# Fitting an antibody to an acidic surface of phosphoribosylpyrophosphate synthetase

This site, on phosphoribosylpyrophosphate synthetase from Mucilaginibacter, is a stretch of strands and loops crowded with aspartate and glutamate, with a lysine and a few hydrophobic side chains among them. Charged groups are comfortable in water, so a binder must compensate for the water it displaces.

The target sequence, which may be one domain of the protein: MTETFILPVDYLGTEHEFKARLERYGYTHRIAVLIDEHTFNFEPDEEGCYRAINTPEQPKAPNVVSINLLRAVAEKLAKLGA

The starting antibody Fv: VH: QVQLQESGPGLVKPSETLSLTCTVSGFPIRRYDSHWVRQAPGKGLEWLGVIYADGSTNYNTPFTSRLTISVDTSKNQFSLKLSSVTAADTAVYYCARAKGTYLDHWGQGTLVTVSS VL: EIVLTQSPDFQSVTPKEKVTITCRASQSTKATVHWYQQKPDQSPKLLIKHDEILESGIPSRFSGSGSGTDFTLTINSLEAEDAATYYCQQKRNGVFTFGQGTKLEIK

Structure prediction before any mutation:
Amino acid sequence: MTETFILPVDYLGTEHEFKARLERYGYTHRIAVLIDEHTFNFEPDEEGCYRAINTPEQPKAPNVVSINLLRAVAEKLAKLGA
Amino acid sequence: QVQLQESGPGLVKPSETLSLTCTVSGFPIRRYDSHWVRQAPGKGLEWLGVIYADGSTNYNTPFTSRLTISVDTSKNQFSLKLSSVTAADTAVYYCARAKGTYLDHWGQGTLVTVSS
Amino acid sequence: EIVLTQSPDFQSVTPKEKVTITCRASQSTKATVHWYQQKPDQSPKLLIKHDEILESGIPSRFSGSGSGTDFTLTINSLEAEDAATYYCQQKRNGVFTFGQGTKLEIK
Repeated sequence: MTETFILPVDYLGTEHEFKARLERYGYTHRIAVLIDEHTFNFEPDEEGCYRAINTPEQPKAPNVVSINLLRAVAEKLAKLGA
Repeated sequence: QVQLQESGPGLVKPSETLSLTCTVSGFPIRRYDSHWVRQAPGKGLEWLGVIYADGSTNYNTPFTSRLTISVDTSKNQFSLKLSSVTAADTAVYYCARAKGTYLDHWGQGTLVTVSS
Repeated sequence: EIVLTQSPDFQSVTPKEKVTITCRASQSTKATVHWYQQKPDQSPKLLIKHDEILESGIPSRFSGSGSGTDFTLTINSLEAEDAATYYCQQKRNGVFTFGQGTKLEIK
């Protein structure tokens, strides 16, 4: 089962909105966050903090997505997951 | 209340520079990306470019040599300059605010006619 | 460079009919499509964001769907005030691209 929602993120003083999808995966879940044309999957740890996973297409794209934006997304997801 | 308002001369001579200003209210301009879009009479929407909150720009390919977008955050304004205009640049010019990939608020538009 | 091709370019429709407008992207990506309504002599207005999500204040007779290269805007029971030109739009590689537009008229 999946659920689509809008994830608002404030990053460097700029308001962003991303389409996000909750996906169940065994005994955990993922949140797939669409940033422009690239999907980043986030998974929670045991404390409810999120980390981006499986981003092989993006490690070298210097102007596509900042690691700091991904951290801001993860922080927002953790606040919503509380 | 979010508002965007275009202003500038409605008539520009060929080969001169078209210059427009967008004044925004209801939000600080530095919190959103600022866009210009135009529409020739009877035609569709054509994206011109964006100025990001950090001051960097990205222009649609046909306009990279003629287009300058700038921002004045203290006045809550951003501007368009299009050099070396021809009759093909006659259009309604819109400013708009983006939330990432879409334009959620648009100005009313201003017609600029390029004519001798 | 992406091209968005809308179909039809023009359609004359009767009130209460169901209308479907399509938008086809020249390349398949994960990017979503957004839809705008432009009434005569007015600026465009955002209707649908991210393929299927209605903007606040938009009537529920509007809906969107699609993925990959094929996207649709549907008006389930057309009202007279829906006479307008509709545009799809996508952001890709930092560039905003609009479809050429679909004009709806009321018979």

All structures and outcomes here are computed predictions, and none has been checked by experiment.

Binder residues carry H: for the heavy chain or L: for the light chain, while target residues have no prefix. Numbering runs sequentially along each chain and follows no antibody scheme. Each variant is made from, and compared with, the working design, meaning the best so far.

## 1. L:H50W

Q: For predicted binding, is L:H50W an improvement or a regression from the starting design?

A: A large regression, so the histidine stays. In CDR-L2, L:H50 lies against K19 and makes a backbone hydrogen bond with it. The tryptophan variant cannot be placed reliably, so its contacts are unknown, though the larger ring may simply lack room.

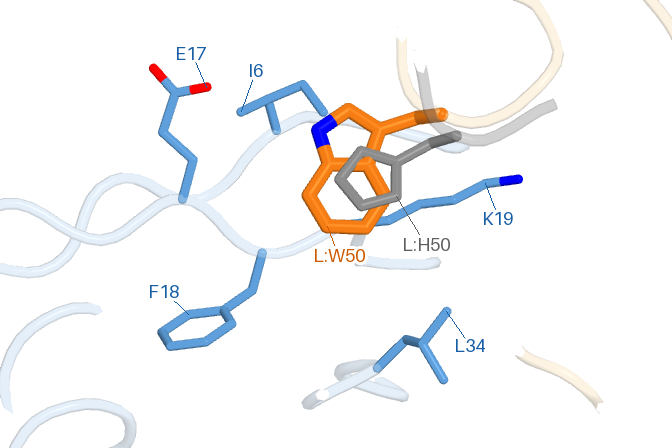
L:H50W near target E17, K19 and L34, with the old side chain gray, the new one orange and target residues blue. Only one of the repeated predictions is pictured each time, with dashes for its possible hydrogen bonds; a bond that most other predictions lack is treated as absent in the text.

## 2. H:Y32R

Q: Is the H:Y32R variant expected to be a stronger binder?

A: No, it should bind about as well, and the working design is unchanged. The CDR-H1 tyrosine rests against E15 and hydrogen-bonds to it. Arginine keeps the packing and forms a salt bridge instead, apparently an even trade.

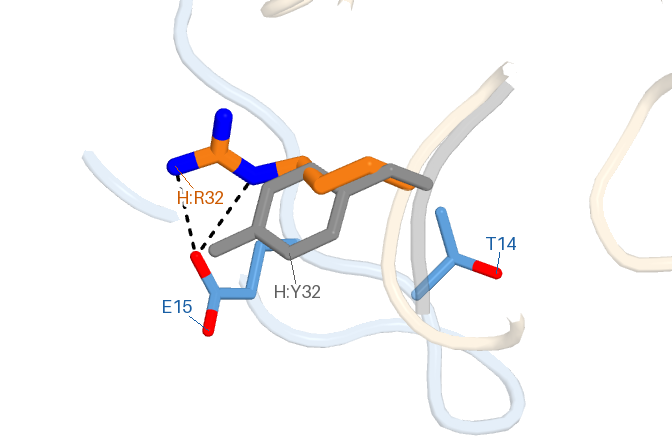
H:Y32R beside target T14 and E15.

## 3. L:K30N

Q: I'm tempted to drop L:K30N. Would that mean missing a better binder?

A: No, predicted binding is about the same, so the lysine remains. In CDR-L1, L:K30 leans on E37 without forming a salt bridge, while the shorter asparagine only grazes L34, E37 and T39. Neither side chain seems to contribute much.

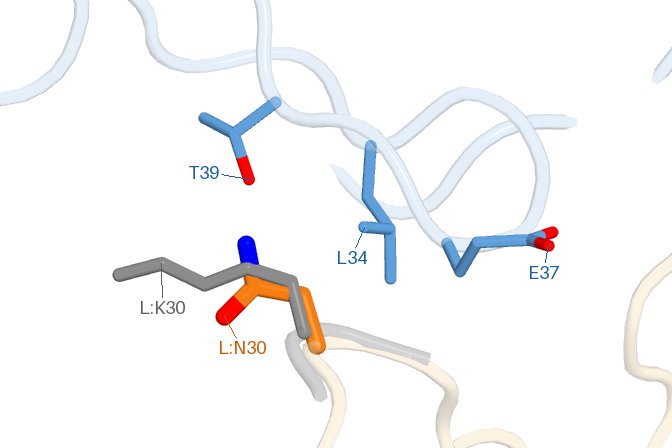
L:K30N with target L34, E37 and T39.

## 4. H:R31N

Q: Does H:R31N improve on the working design's modelled binding, or set it back?

A: It sets it far back and is not kept. H:R31, in CDR-H1, forms salt bridges with D10 and E15 and a hydrogen bond to the G13 backbone. It also lies against E15, and their backbones hydrogen-bond. The asparagine variant has no dependable binding geometry, probably because it lacks the charge and reach to sustain this network.

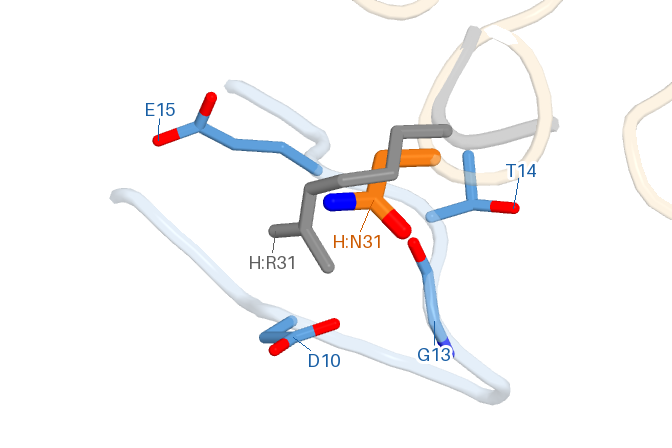
H:R31N with target D10, G13 and E15.

## 5. L:T32R and L:I53R

Q: Do L:T32R and L:I53R together make a stronger binder?

A: No, the prediction is a much weaker one, and both are discarded. L:T32 originally touches the target's L34, and L:I53 its I6. With the arginines, the antibody's placement becomes uncertain. Long charged side chains plausibly suit these hydrophobic partners poorly, but neither mutation can be blamed individually.

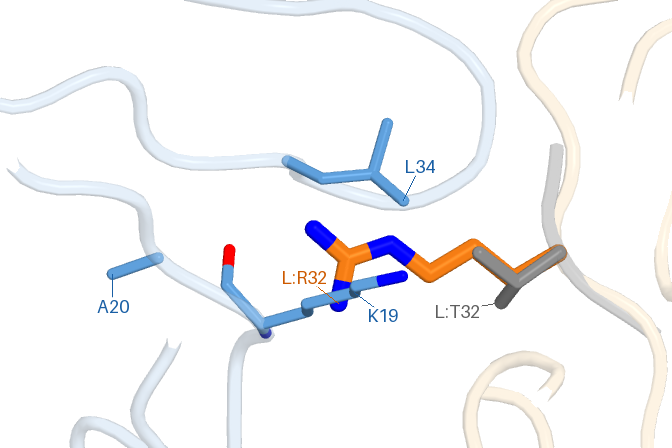
L:T32R, with the variant laid onto the earlier design's pose, near target K19, A20 and L34.

## 6. H:R31H

Q: Would leaving H:R31H off the panel cost me a better binder?

A: No, leave it off; computed binding falls sharply. The arginine's links to D10, G13 and E15 give way to a complex too uncertain to interpret. Histidine can hydrogen-bond, but it is shorter and mostly uncharged at neutral pH, so it likely shares asparagine's shortcomings.

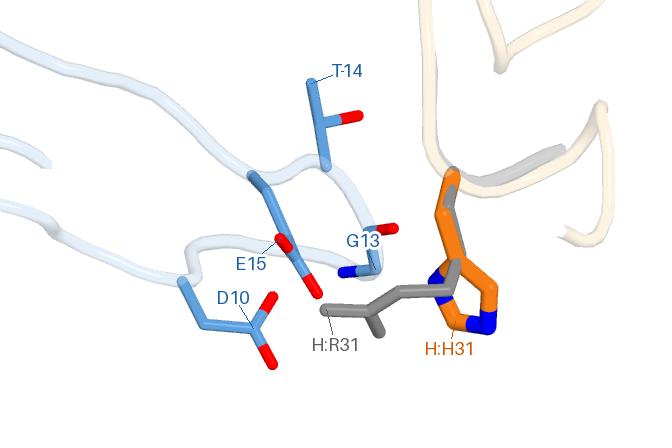
H:R31H near target D10, G13 and E15.

## 7. L:K30E

Q: In terms of predicted binding, is L:K30E a step forward or back?

A: A step forward, and it joins the working design. Where lysine rested on E37, glutamate hydrogen-bonds to both the backbone and side chain of T39. Elsewhere, L:R92 comes into contact with E37.

Asparagine also removed the positive charge here, to little effect, so the gain probably comes from the new interactions. Even on an acidic surface, a carboxylate can help if it reaches local hydrogen-bond donors.

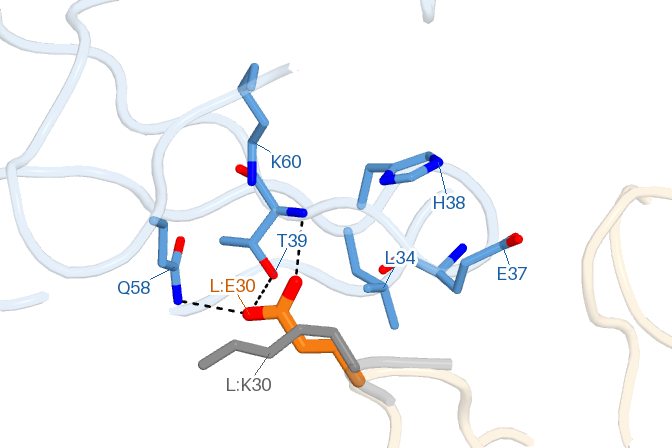
L:K30E with target E37, H38, T39 and Q58.

## 8. H:R31D and L:I53V

Q: Is the variant carrying H:R31D and L:I53V a stronger binder?

A: No, it is predicted to be far weaker, and neither mutation is kept. No trustworthy bound arrangement emerges. Aspartate would put a negative charge where arginine paired with D10 and E15, while valine shortens the side chain that meets I6. The earlier H:R31 variants make aspartate the likelier culprit, although the effects are not separated.

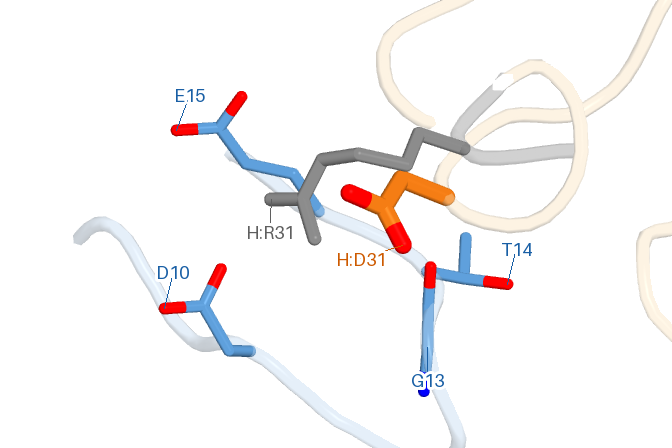
H:R31D beside target D10, G13 and E15.

## 9. H:K99L

Q: Suppose I drop H:K99L. Would I miss a better binder?

A: Yes, keep it; it is expected to bind better and enters the working design. The CDR-H3 lysine touched E17 without a salt bridge, whereas leucine lies along target E15, H16 and E17. The gain comes despite losing the L:H50 backbone hydrogen bond to K19 and the L:R92 packing against E37.

Even polar residues offer nonpolar carbon surfaces. Leucine may cover these without the cost of partly burying a charge.

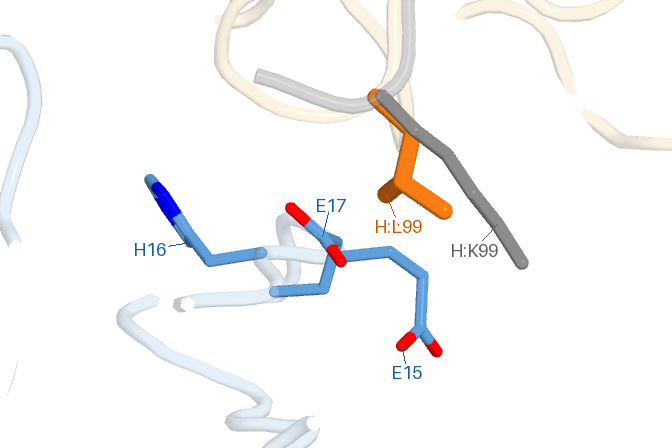
H:K99L with target E15, H16 and E17.

## 10. L:A31R and L:H50Y

Q: Is L:A31R with L:H50Y an improvement or a regression in modelled binding?

A: A large regression, so the pair is rejected. Arginine keeps alanine's contact with E37 and adds a salt bridge. L:H50, which at this stage hydrogen-bonds to E17 and touches K19, becomes a tyrosine that meets I6 and K19 and bonds to the E17 backbone. L:G94 also gains a backbone hydrogen bond to E37.

However, H:T101 and L:K91 lose their packing against D36, as does L:T32 against target L34. The new bonds may come at the expense of overall fit, though which mutation is responsible is unclear.

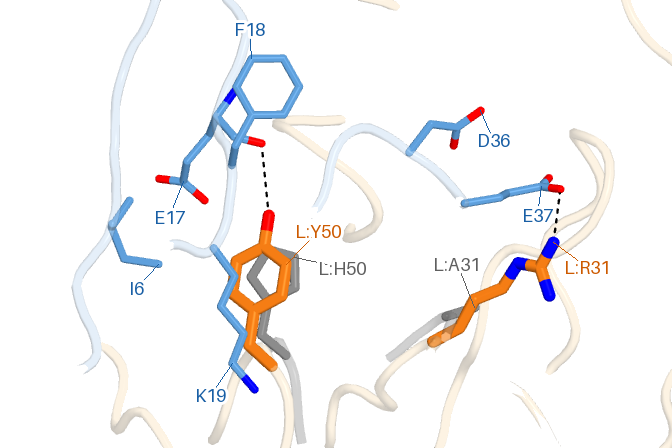
L:H50Y and L:A31R with target I6, E17, K19, D36 and E37.

## 11. H:A53S and L:R92Y

Q: Does combining H:A53S with L:R92Y strengthen predicted binding?

A: Yes, and both are carried forward. In CDR-H2, serine keeps alanine's contact with T14 and adds a hydrogen bond. In CDR-L3, tyrosine settles against E37, which the arginine only brushed. The L:H50 backbone hydrogen bond to K19 also returns. The added hydroxyl and the broad ring are both plausible contributors, and this variant cannot distinguish them.

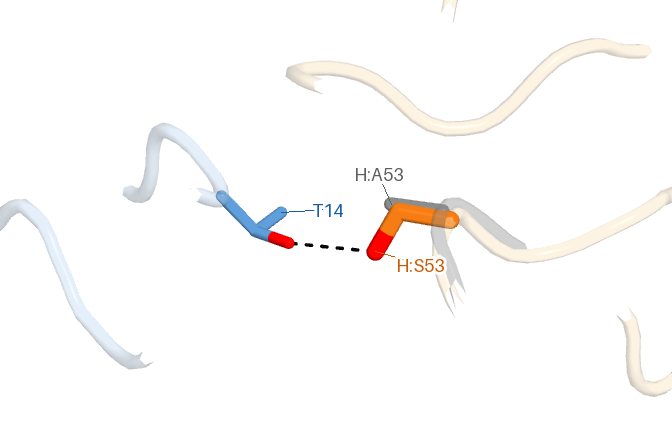
H:A53S beside target T14.

## 12. H:S53G

Q: If I skip H:S53G, am I passing over a better binder?

A: No, it is computed to bind about the same, and serine stays. Glycine gives up the hydrogen bond and nearly all contact with T14, so these appear dispensable. That hints that L:R92Y mattered more in the previous variant, although glycine's flexibility could be offsetting a loss.

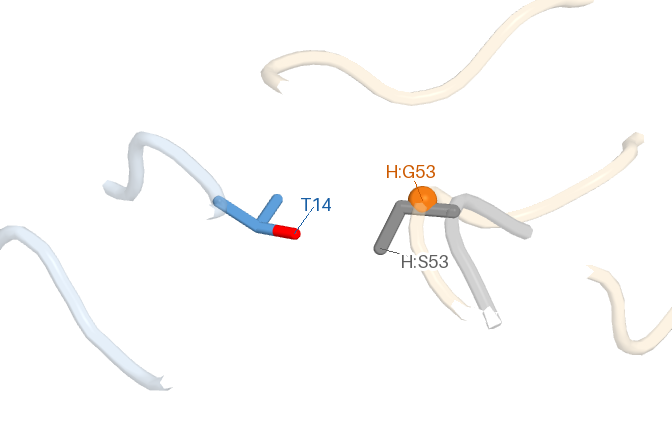
H:S53G beside target T14.

## 13. H:Y102P

Q: Against the working design, is H:Y102P a gain or a loss in predicted binding?

A: A heavy loss, so tyrosine is retained. This CDR-H3 residue lies against E17 and hydrogen-bonds to it, whereas proline makes no consistent contact. The antibody shifts, and H:R31 loses its salt bridge to D10 along with its packing and backbone bond to E15.

New contacts from H:Y52 to N63 and H:L99 to T14, plus a salt bridge from L:K49 to E17, do not compensate. Proline's constrained backbone may reshape the loop, spreading the damage beyond the missing ring.

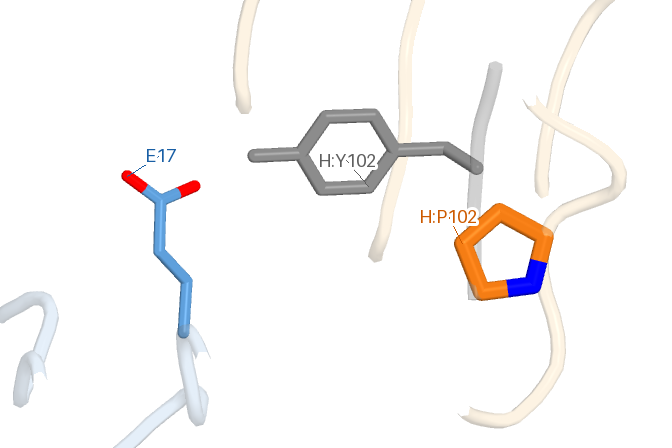
H:Y102P near target E17.

## 14. L:E52R

Q: Should the L:E52R variant bind more strongly?

A: No, it is predicted to be on par, and glutamate stays. The salt bridge to K19 disappears, arginine finds no lasting partner, and L:H50 loses its hydrogen bonds to E17 and K19. The contacts do not explain why this costs so little, though neighbouring L:D51 may be enough to pair with K19.

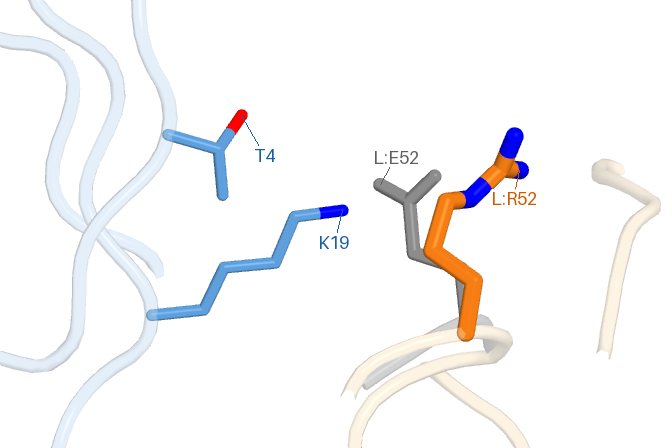
L:E52R with target T4 and K19.

## 15. H:R31Y

Q: I'm inclined to set H:R31Y aside. Would a better binder go with it?

A: No, drop it; expected binding declines steeply. Tyrosine rests on target L12 in place of arginine's network with D10, G13 and E15. The H:Y102 hydrogen bond to E17 and the L:H50 backbone bond to K19 also vanish. A large side chain, it seems, is not enough without the positive charge.

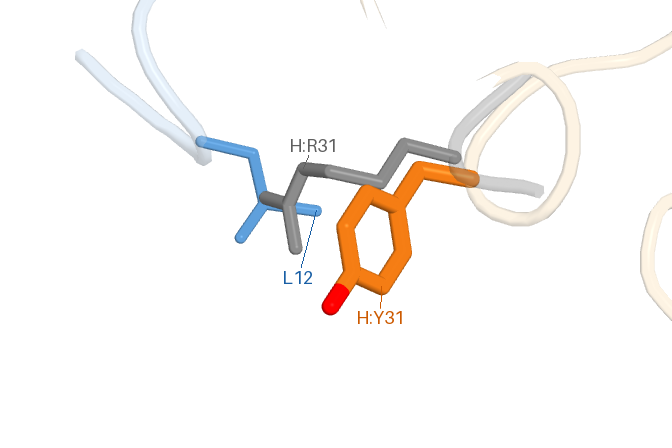
H:R31Y near target L12, with the old binder laid onto the new pose.

## What this target wants from a binder

The best design is variant 11, which carries H:A53S, H:K99L, L:K30E and L:R92Y. It is predicted to bind far better than the start, and its interface is modelled with confidence.

Its sequence: VH: QVQLQESGPGLVKPSETLSLTCTVSGFPIRRYDSHWVRQAPGKGLEWLGVIYSDGSTNYNTPFTSRLTISVDTSKNQFSLKLSSVTAADTAVYYCARALGTYLDHWGQGTLVTVSS VL: EIVLTQSPDFQSVTPKEKVTITCRASQSTEATVHWYQQKPDQSPKLLIKHDEILESGIPSRFSGSGSGTDFTLTINSLEAEDAATYYCQQKYNGVFTFGQGTKLEIK

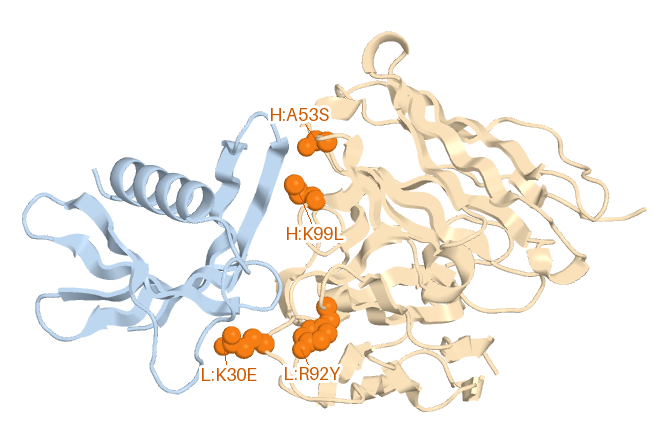
The whole final complex, with the target pale blue, the binder pale orange and side chains that differ from the start as orange spheres.

The predictions favor arginine at H:31, reaching D10, G13 and E15, and tyrosine at H:102 against E17. They prefer leucine to lysine at H:99, along the E15 to E17 strand, and glutamate at L:30, where it hydrogen-bonds to T39 and, in the final model, Q58. Tyrosine at L:92 and serine at H:53 are favored as a pair, though glycine serves about as well at H:53.

The favored interface also keeps L:H50 and L:D51 at K19, L:I53 at I6 and L:K91 at D36, although only the histidine among these was mutated alone. H:32 and L:52 are more forgiving, each accepting arginine without benefit.

The predictions argue against replacing H:R31, putting proline at H:102 or placing tryptophan at L:50. They also disfavor arginines together at L:32 and L:53, and L:A31R combined with L:H50Y. Overall, they reward charges matched to specific partners and close packing around them, while simply adding positive charge against this acidic surface brings no predicted gain.